The surface this antibody Fv covers is a patchwork of short helices, loops and strands, with a hydrophobic patch bordered by acidic side chains. It belongs to trehalose PTS II ABC from Ligilactobacillus acidipiscis, possibly just one domain of it. Nothing here is measured in a lab: every structure and every outcome is a computer prediction.

Here is the target: MALMFGFKKKSSKIELLAPSDGAVIDLSDTSDPVFSTGAMGIGFGLEPTDGSIYAPVAGKVTLIAETKHAIGFETSDGLQVLIHLGIDTVELKGRAFQLDVSQGQRVQAHTKLGTMNLRQIKAAGYKTTILTVITNSGELDLDFDLTTGETQSGRSVAQVTKK

And here is the starting binder, our first lead: VH: EVQLVESGGGLVQPGGSLRLSCAASGFISFLVITHWVRQSPGKGLEWVARIGIRSGDTRYADSVKGRFTISADTSKNTAYLQMNSLRAEDTAIYYCSRGDAERSIGMFYWGQGTLVTVSS VL: DIQMTQSPILLSASVGDRVTITCRASQDIGYYLAWYQQRTNGSPRLLIYSASRLQSGVPSRFSGSRSGTDFTLTISSLQPEDEADYYCQQNNFDTETFGAGTKVEIK

The predicted pose of the binder on its target:
């Protein structure tokens, strides 16, 4: 009680959850050069083992790509987070994706968003890597701490600190 | 429909500075990469710099590193190229272009260009 | 930096001809290659992205292909409005590189 007198230590960590079961990899190790070079912001890749897709953060769904392969969120902390389902998968024109959320909807972290058909994506010649990025990271002073390796959906895999 | 308009070109002496602007209108994309590409008279295209508008990530061609700075003001939907220590070989038409992450492999939107002449 | 070697520098052909422009990358760039057209006094226009994907609004006579680090732009039946300069561009790395260009003339 007396330790918190007069100062509020609230630069708390914001957690990003794994959007699916699979393996977390560094963003720089993913094969999309726009994402892997950081041009879309800081974040991580996940190589999924299951096609179920979950929200990595709580927030408002601000964007659903017309082709259903990307979903954007805005958190109460002001992060703008994008998940991009696969690489170059805009070319599937909505095939292989089924989303159960709508633009404007509020979601909790780990809310099921829908599915991506991993077999169909691979059969079409595309990678299934899920890219999770903070698209407004250049407007914020963020520290980013990633835990790589095998995980399950809903586990915390990244810690983000606003300074 | 997206429109890109470059401005700020003109005549400048060697060693001088100039600031180009690229104003965008009629388009809001959640994934925007802005480029500057130049073309010397009678020559081909040369990439100069790029910026991830919201990420703040910048990349430069070796020929301009340390002399040019790309920046953006998202509230004005405008990108800038600050050109310092200008040389005669910087004389060119400067185009801005934009892509998004889905077609960022290619520069889909192009402006009309602005001429920069570096001459004494 | 990745160098893009484009050939030929100049191509002269008749209306209806099949024309082929090649571009070679100095190292592996995957399929991250674009082709652009620039008509006299015009701005560049994207034709092909991801080596072989036709941009919306571009005539189907244009096509792109890849074999390793060799990339090809093909115009299956040359039209008068195709007289222009053509550029390849790599964007696989943290820099972008254009080829030197190919001028296509109608003879």
């Amino acid at each position: 009680m007396a330790l918190m007198f007069g100062f509020k230590k609230k630069s708390s960590k914001i957690e990003l959850l794994a959007p699916s079961d699979g393996a977390v990899i560094d963003l720089s190790d993913t094969s999309d050069p726009v994402f892997s070079t950081g041009a879309m912001g800081i974040g991580f890749g996940l190589e999924p083992t299951d096609g179920s897709i979950y929200a990595p953060v709580a927030g408002k769904v601000t964007l659903i790509a017309e082709t259903k392969h990307a979903i954007g969120f805005e958190t109460s902390d002001g992060l703008q987070v994008l998940i991009h389902l696969g690489i170059d998968t805009v070319e599937l024109k909505g095939r292989a994706f089924q989303l159960d959320v709508s633009q404007g909807q509020r979601v909790q972290a780990h809310t099921k968003l829908g599915t991506m058909n991993l077999r169909q994506i691979k059969a079409a010649g595309y990678k299934t890597t899920i890219l999770t990025v903070i698209t407004n990271s250049g407007e914020l002073d963020l520290d980013f701490d990633l835990t790589t390796g095998e995980t399950q959906s809903g586990r915390s895999v990244a810690q983000v600190t606003k300074k | 429909e997206v429109q890109l308009v470059e401005s700020g070109g003109g005549l400048v002496q060697p060693g001088g500075s100039l600031r180009l602007s690229c104003a965008a209108s009629g388009f809001i994309s959640f994934l925007v990469i802005t480029h500057w590409v130049r073309q010397s008279p009678g020559k081909g295209l040369e990439w100069v710099a790029r910026i991830g508008i919201r990420s703040g990530d910048t990349r430069y061609a070796d020929s301009v590193k340390g002399r040019f700075t790309i920046s953006a003001d998202t509230s004005k939907n405008t990108a800038y190229l600050q050109m310092n220590s200008l040389r005669a070989e910087d004389t060119a038409i400067y185009y801005c272009s934009r892509g998004d992450a889905e077609r960022s492999i290619g520069m889909f939107y192009w402006g009309q260009g602005t001429l920069v002449t570096v001459s004494s | 930096d990745i160098q893009m070697t484009q050939s030929p520098i100049l191509l002269s052909a008749s209306v209806g001809d099949r024309v082929t422009i090649t571009c070679r990358a100095s190292q592996d760039i995957g399929y991250y290659l674009a082709w652009y057209q620039q008509r006299t006094n015009g701005s560049p226009r994207l034709l092909i992205y991801s080596a072989s994907r036709l941009q919306s609004g571009v005539p189907s006579r244009f096509s792109g292909s890849r074999s390793g680090t060799d990339f090809t732009l093909t115009i299956s039946s040359l039209q008068p409005e195709d007289e222009a300069d053509y550029y390849c561009q790599q964007n696989n790395f943290d820099t972008e590189t254009f080829g030197a260009g190919t001028k296509v003339e109608i003879k």

H: and L: mark the binder's heavy and light chains, target residues have no prefix, and numbering runs sequentially along each chain.

We begin with H:S55N in CDR-H2, where the serine packs against Met40 and hydrogen-bonds to the backbones of Ala39 and Gly138. Applied to this binder, it yields a far looser predicted complex, and we drop it. No reliable pose emerges, suggesting too little room for a larger side chain.

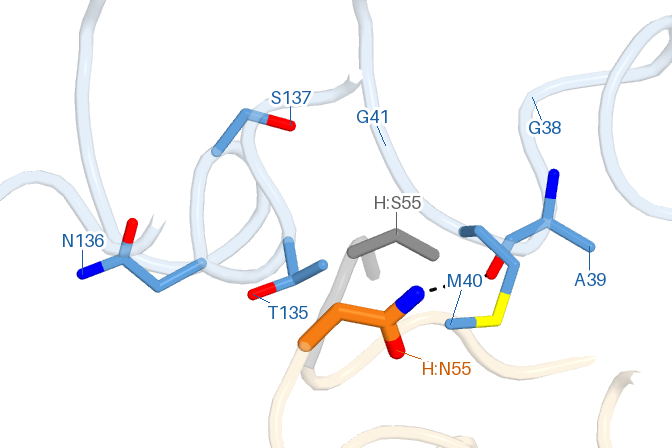
H:S55N beside Ala39 and Met40, with the old side chain gray, the new one orange and target residues blue. Each close-up shows one of several predicted models, with close polar atoms joined by dashes; the text counts only contacts that most of the models share.

Next is H:R54K/L:Y31F/L:Y49N. The arginine contacts Gln80, Asn136, Gly138 and Glu139, while the tyrosines hydrogen-bond to Asp88 and Glu91, respectively. Checked in silico, this looks like a downgrade. The Glu139 salt bridge and both tyrosine hydrogen bonds disappear, and those losses may add up.

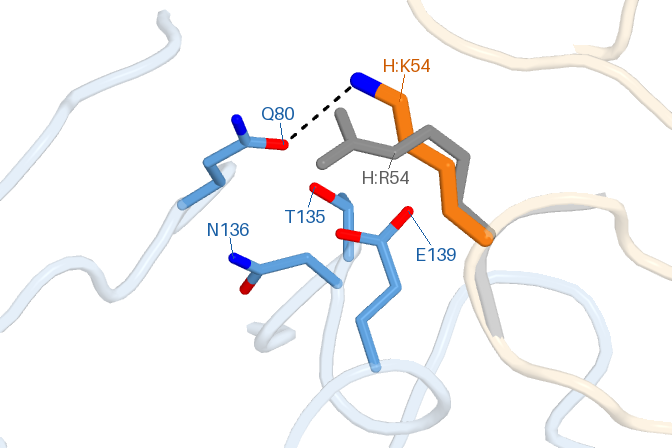
H:R54K with Gln80, Asn136 and Glu139.

In H:R50L/L:Y31E/L:Y32F, the original residues hydrogen-bond to Thr37, Asp88 and the Ser31 backbone, in that order. Were the binder to take this on, we would expect a large loss of binding. The pose becomes uncertain. All three donors are gone, and the glutamate may repel Asp88.

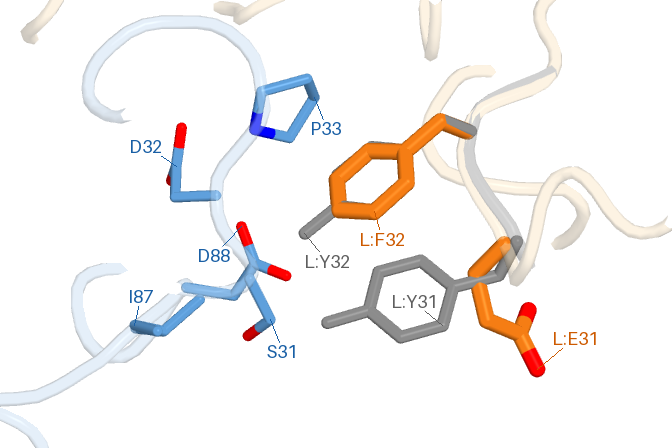
L:Y31E/L:Y32F laid onto the earlier pose, near Ser31, Pro33 and Asp88.

H:G52D/H:S104I/L:Y49R replaces a glycine grazing Ala39, a serine against Val34 and the tyrosine on Glu91. Predicted affinity falls steeply, with no dependable pose. Crowding at the two small residues is plausible but unproven.

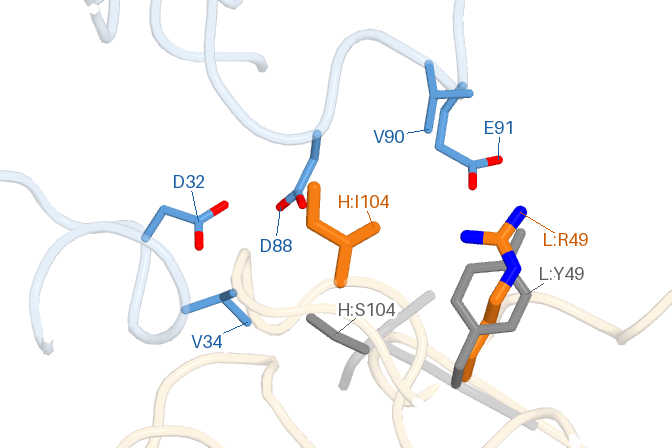
H:S104I/L:Y49R laid onto the earlier pose, near Val34 and Glu91.

H:R50N/L:Y32K changes the arginine on Thr37 and the tyrosine on Ser31 and Pro33. If we make it, binding is likely to be much poorer. Without a trustworthy pose, we cannot apportion blame.

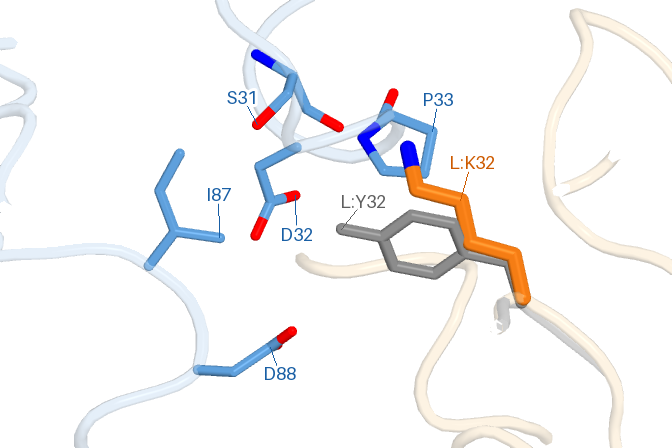
L:Y32K laid onto the earlier pose, near Ser31 and Pro33.

H:L31I reshapes a CDR-H1 leucine resting on Met40 and Leu82. The variant is likely on par with the current lead, which stays. Isoleucine makes no lasting contact, so that packing seems dispensable.

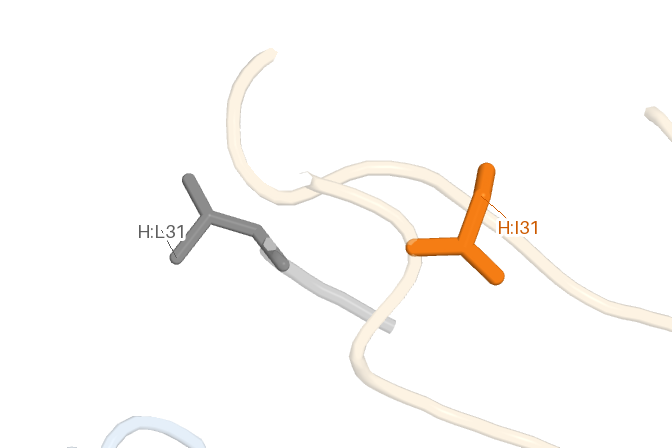
H:L31I with the old binder laid onto the new pose, and no target residue near enough to draw.

In CDR-H3, H:E102L replaces a glutamate that hydrogen-bonds to His69 and His84 and touches Val90. It yields a tighter predicted binder and becomes the current lead. Leucine packs against Ala70, and its backbone bonds to His69. Burying a carboxylate here may cost more in lost hydration than its hydrogen bonds repay.

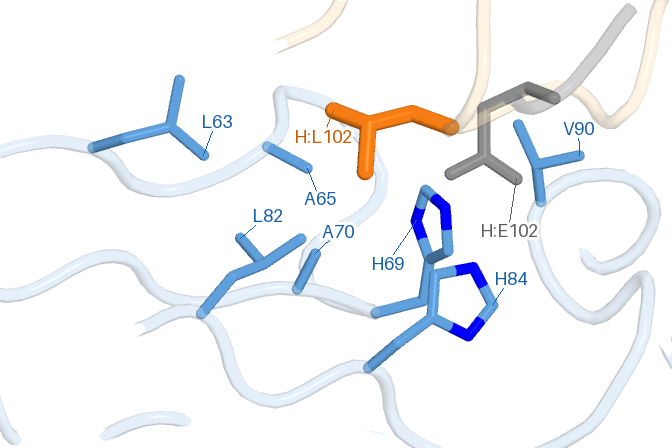
H:E102L among His69, Ala70, His84 and Val90.

H:R54G removes the side chain that touches Gln80 and Asn136 and pairs with Glu139. In silico it looks like an upgrade, and we carry it forward. The backbone bond to Gly138 survives, while H:Phe30 leaves Leu63 for those three residues. Glycine apparently makes room for the ring, which lysine would not.

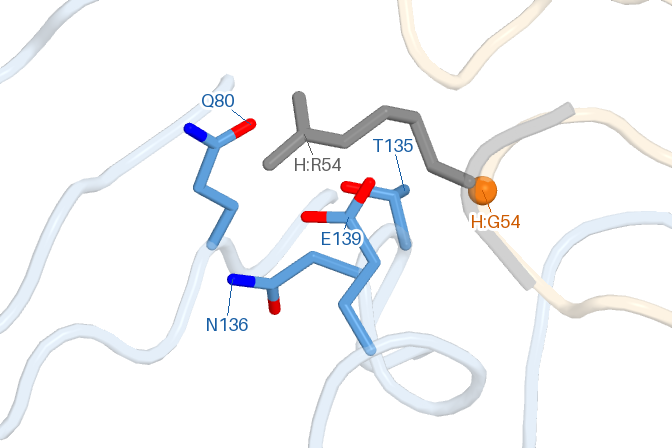
H:R54G with Gln80, Asn136 and Glu139.

H:G56R/H:G99M replaces two glycines, the first brushing Gly138, the second without a steady contact. With this pair we would expect improved binding, so both join the lead. Arginine lies against Gly138 and methionine reaches Val34. Either addition to the packing could be responsible.

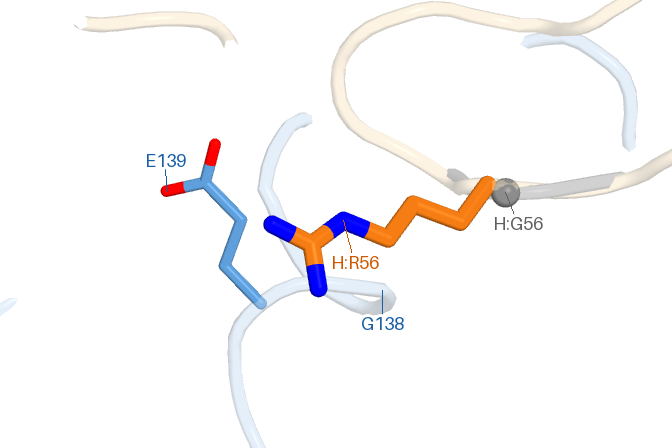
H:G56R beside Gly138 and Glu139.

H:L31H/L:Y31R/L:Y32D alters the leucine on Met40 and Leu82 and the CDR-L1 tyrosines on Asp88, Ser31 and Pro33. Predicted affinity is about level, and the lead stands. Histidine keeps Met40, arginine finds no stable partner, and aspartate only skims Pro33. The contacts don't explain why this costs so little.

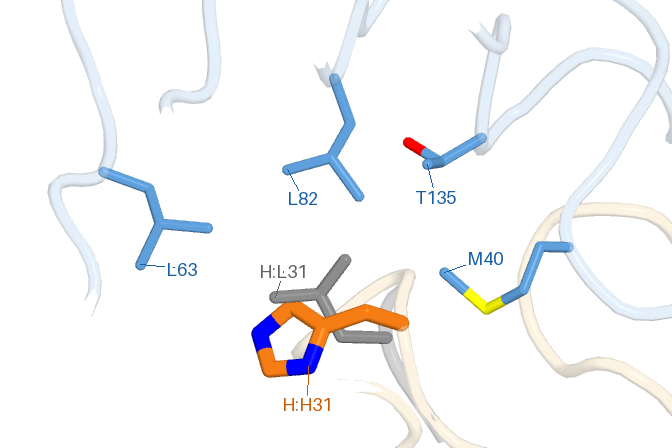
H:L31H with Met40 and Leu82.

H:S55L/H:R56Q/L:R53E changes the serine bonded to Ala39, Thr135 and Gly138, the arginine on Gly138, and the arginine on Glu91 and Tyr126. Binding is likely to be far poorer. Glutamine keeps Gly138, but leucine loses the serine's contacts and glutamate sits near Glu91. Both a poor fit and charge repulsion are plausible.

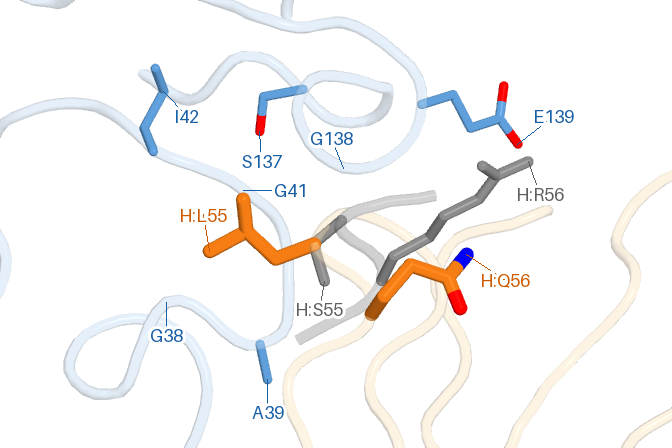
H:S55L/H:R56Q near Ala39, Gly138 and Glu139.

H:L102N/L:Y32S/L:R53M replaces the residues on His69 and Ala70, on Ser31 and Pro33, and on Glu91 and Tyr126. This variant is likely much looser than the current lead. Asparagine shifts to Leu63, serine loses touch, and methionine meets Lys93. Giving up three sets of contacts together probably explains it.

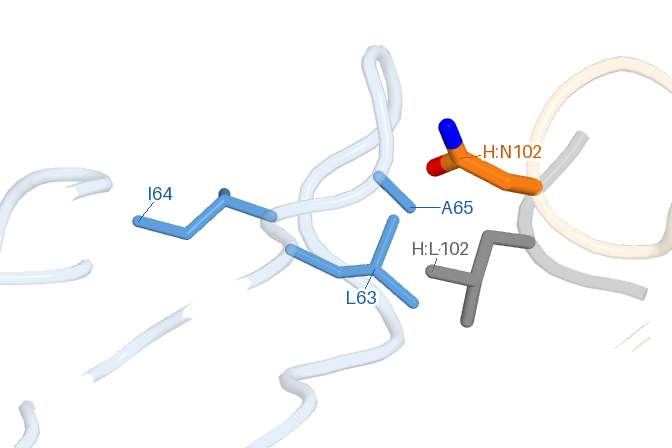
H:L102N near Leu63 and Ala65, with the old binder laid onto the new pose.

H:R50K/H:A101P/L:Y49K changes an arginine now against Ala39, an alanine on Met40 and the tyrosine on Glu91. It yields a predicted equivalent of the lead and is set aside. H:Lys50 loses contact, while proline adds Val34 and L:Lys49 pairs with Glu91, so gains may offset losses.

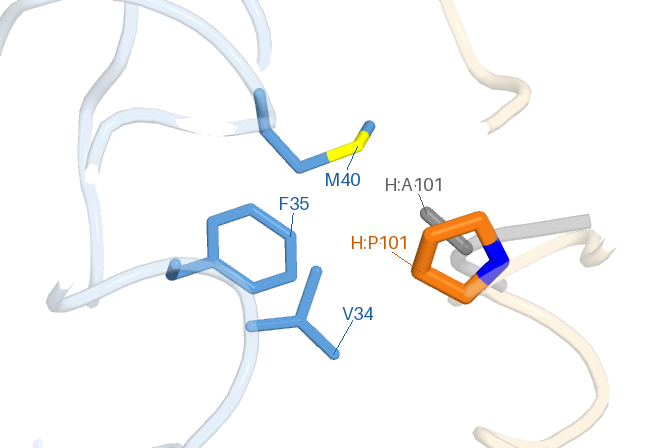
H:A101P with Val34 and Met40.

H:V32G/L:Y31K/L:N91L replaces a valine with no steady contact, the tyrosine on Asp88 and an asparagine grazing Pro33. The computation shows an upgrade, and all three enter the lead. Lysine forms a salt bridge with Asp88, the glycine and leucine add no contacts, and L:Tyr49 leaves Glu91. The bridge is a tempting explanation, but it isn't isolated, and arginine formed none here.

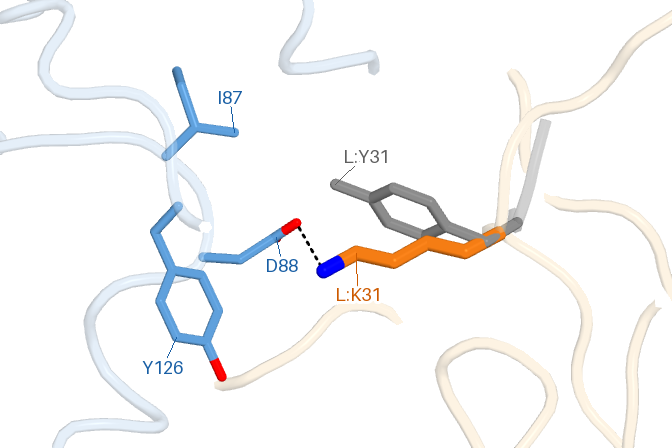
L:Y31K near Asp88.

H:D57N neutralizes a CDR-H2 aspartate packed against Gly38 and Ala39. Were we to adopt it, we would expect no real change, so the lead stays. Both contacts persist, suggesting the charge matters little.

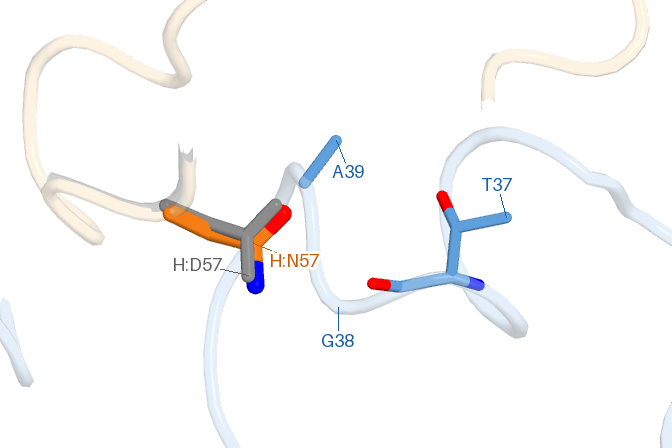
H:D57N beside Gly38 and Ala39.

H:D57S shortens that same aspartate on Gly38 and Ala39. Predicted affinity is again level, and we keep the aspartate. Serine only brushes this stretch while H:Arg50 settles on Ala39, so the position seems forgiving.

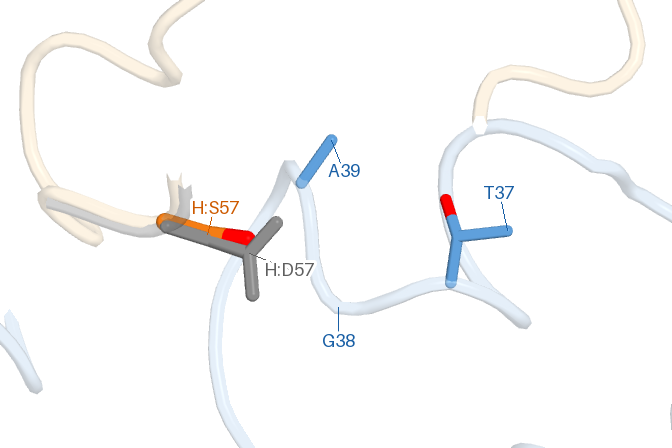
H:D57S beside Thr37, Gly38 and Ala39.

The best design overall carries H:V32G/H:R54G/H:G56R/H:G99M/H:E102L/L:Y31K/L:N91L. It is predicted to bind far better than the start, with a confidently modelled interface.

Here is its sequence: VH: EVQLVESGGGLVQPGGSLRLSCAASGFISFLGITHWVRQSPGKGLEWVARIGIGSRDTRYADSVKGRFTISADTSKNTAYLQMNSLRAEDTAIYYCSRMDALRSIGMFYWGQGTLVTVSS VL: DIQMTQSPILLSASVGDRVTITCRASQDIGKYLAWYQQRTNGSPRLLIYSASRLQSGVPSRFSGSRSGTDFTLTISSLQPEDEADYYCQQLNFDTETFGAGTKVEIK

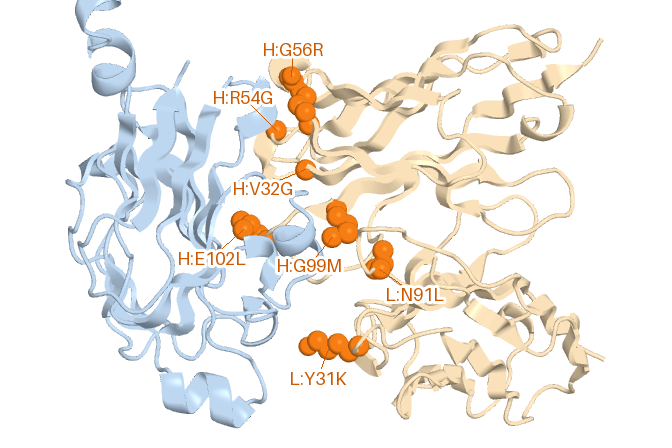
The final complex, target pale blue and binder pale orange, with side chains that differ from the start as orange spheres.

So what does this target want? The predictions favor hydrophobic side chains on its nonpolar surface: H:Leu102 against Leu63 and Ala65, and H:Ile33, H:Ala101 and H:Ile105 across Pro33, Val34, Ala39 and Met40. They favor small residues in CDR-H2, with H:Ser55 bonding to the target backbone and H:Gly54 leaving space for H:Phe30. Both are backed by single mutations, as is H:Leu102.

With less certainty, they favor positive charges facing the acidic rim: L:Lys31 at Asp88, L:Arg53 at Glu91 and H:Arg56 at Glu139. Positions H:31 and H:57 tolerate the changes tried. They argue against enlarging H:Ser55, restoring glutamate at H:102, or putting acids at L:31 and L:53, though those two acids appear only alongside other mutations. Changing H:Arg50 or L:Tyr32 also deserves caution, since most variants that do so are predicted to bind far worse.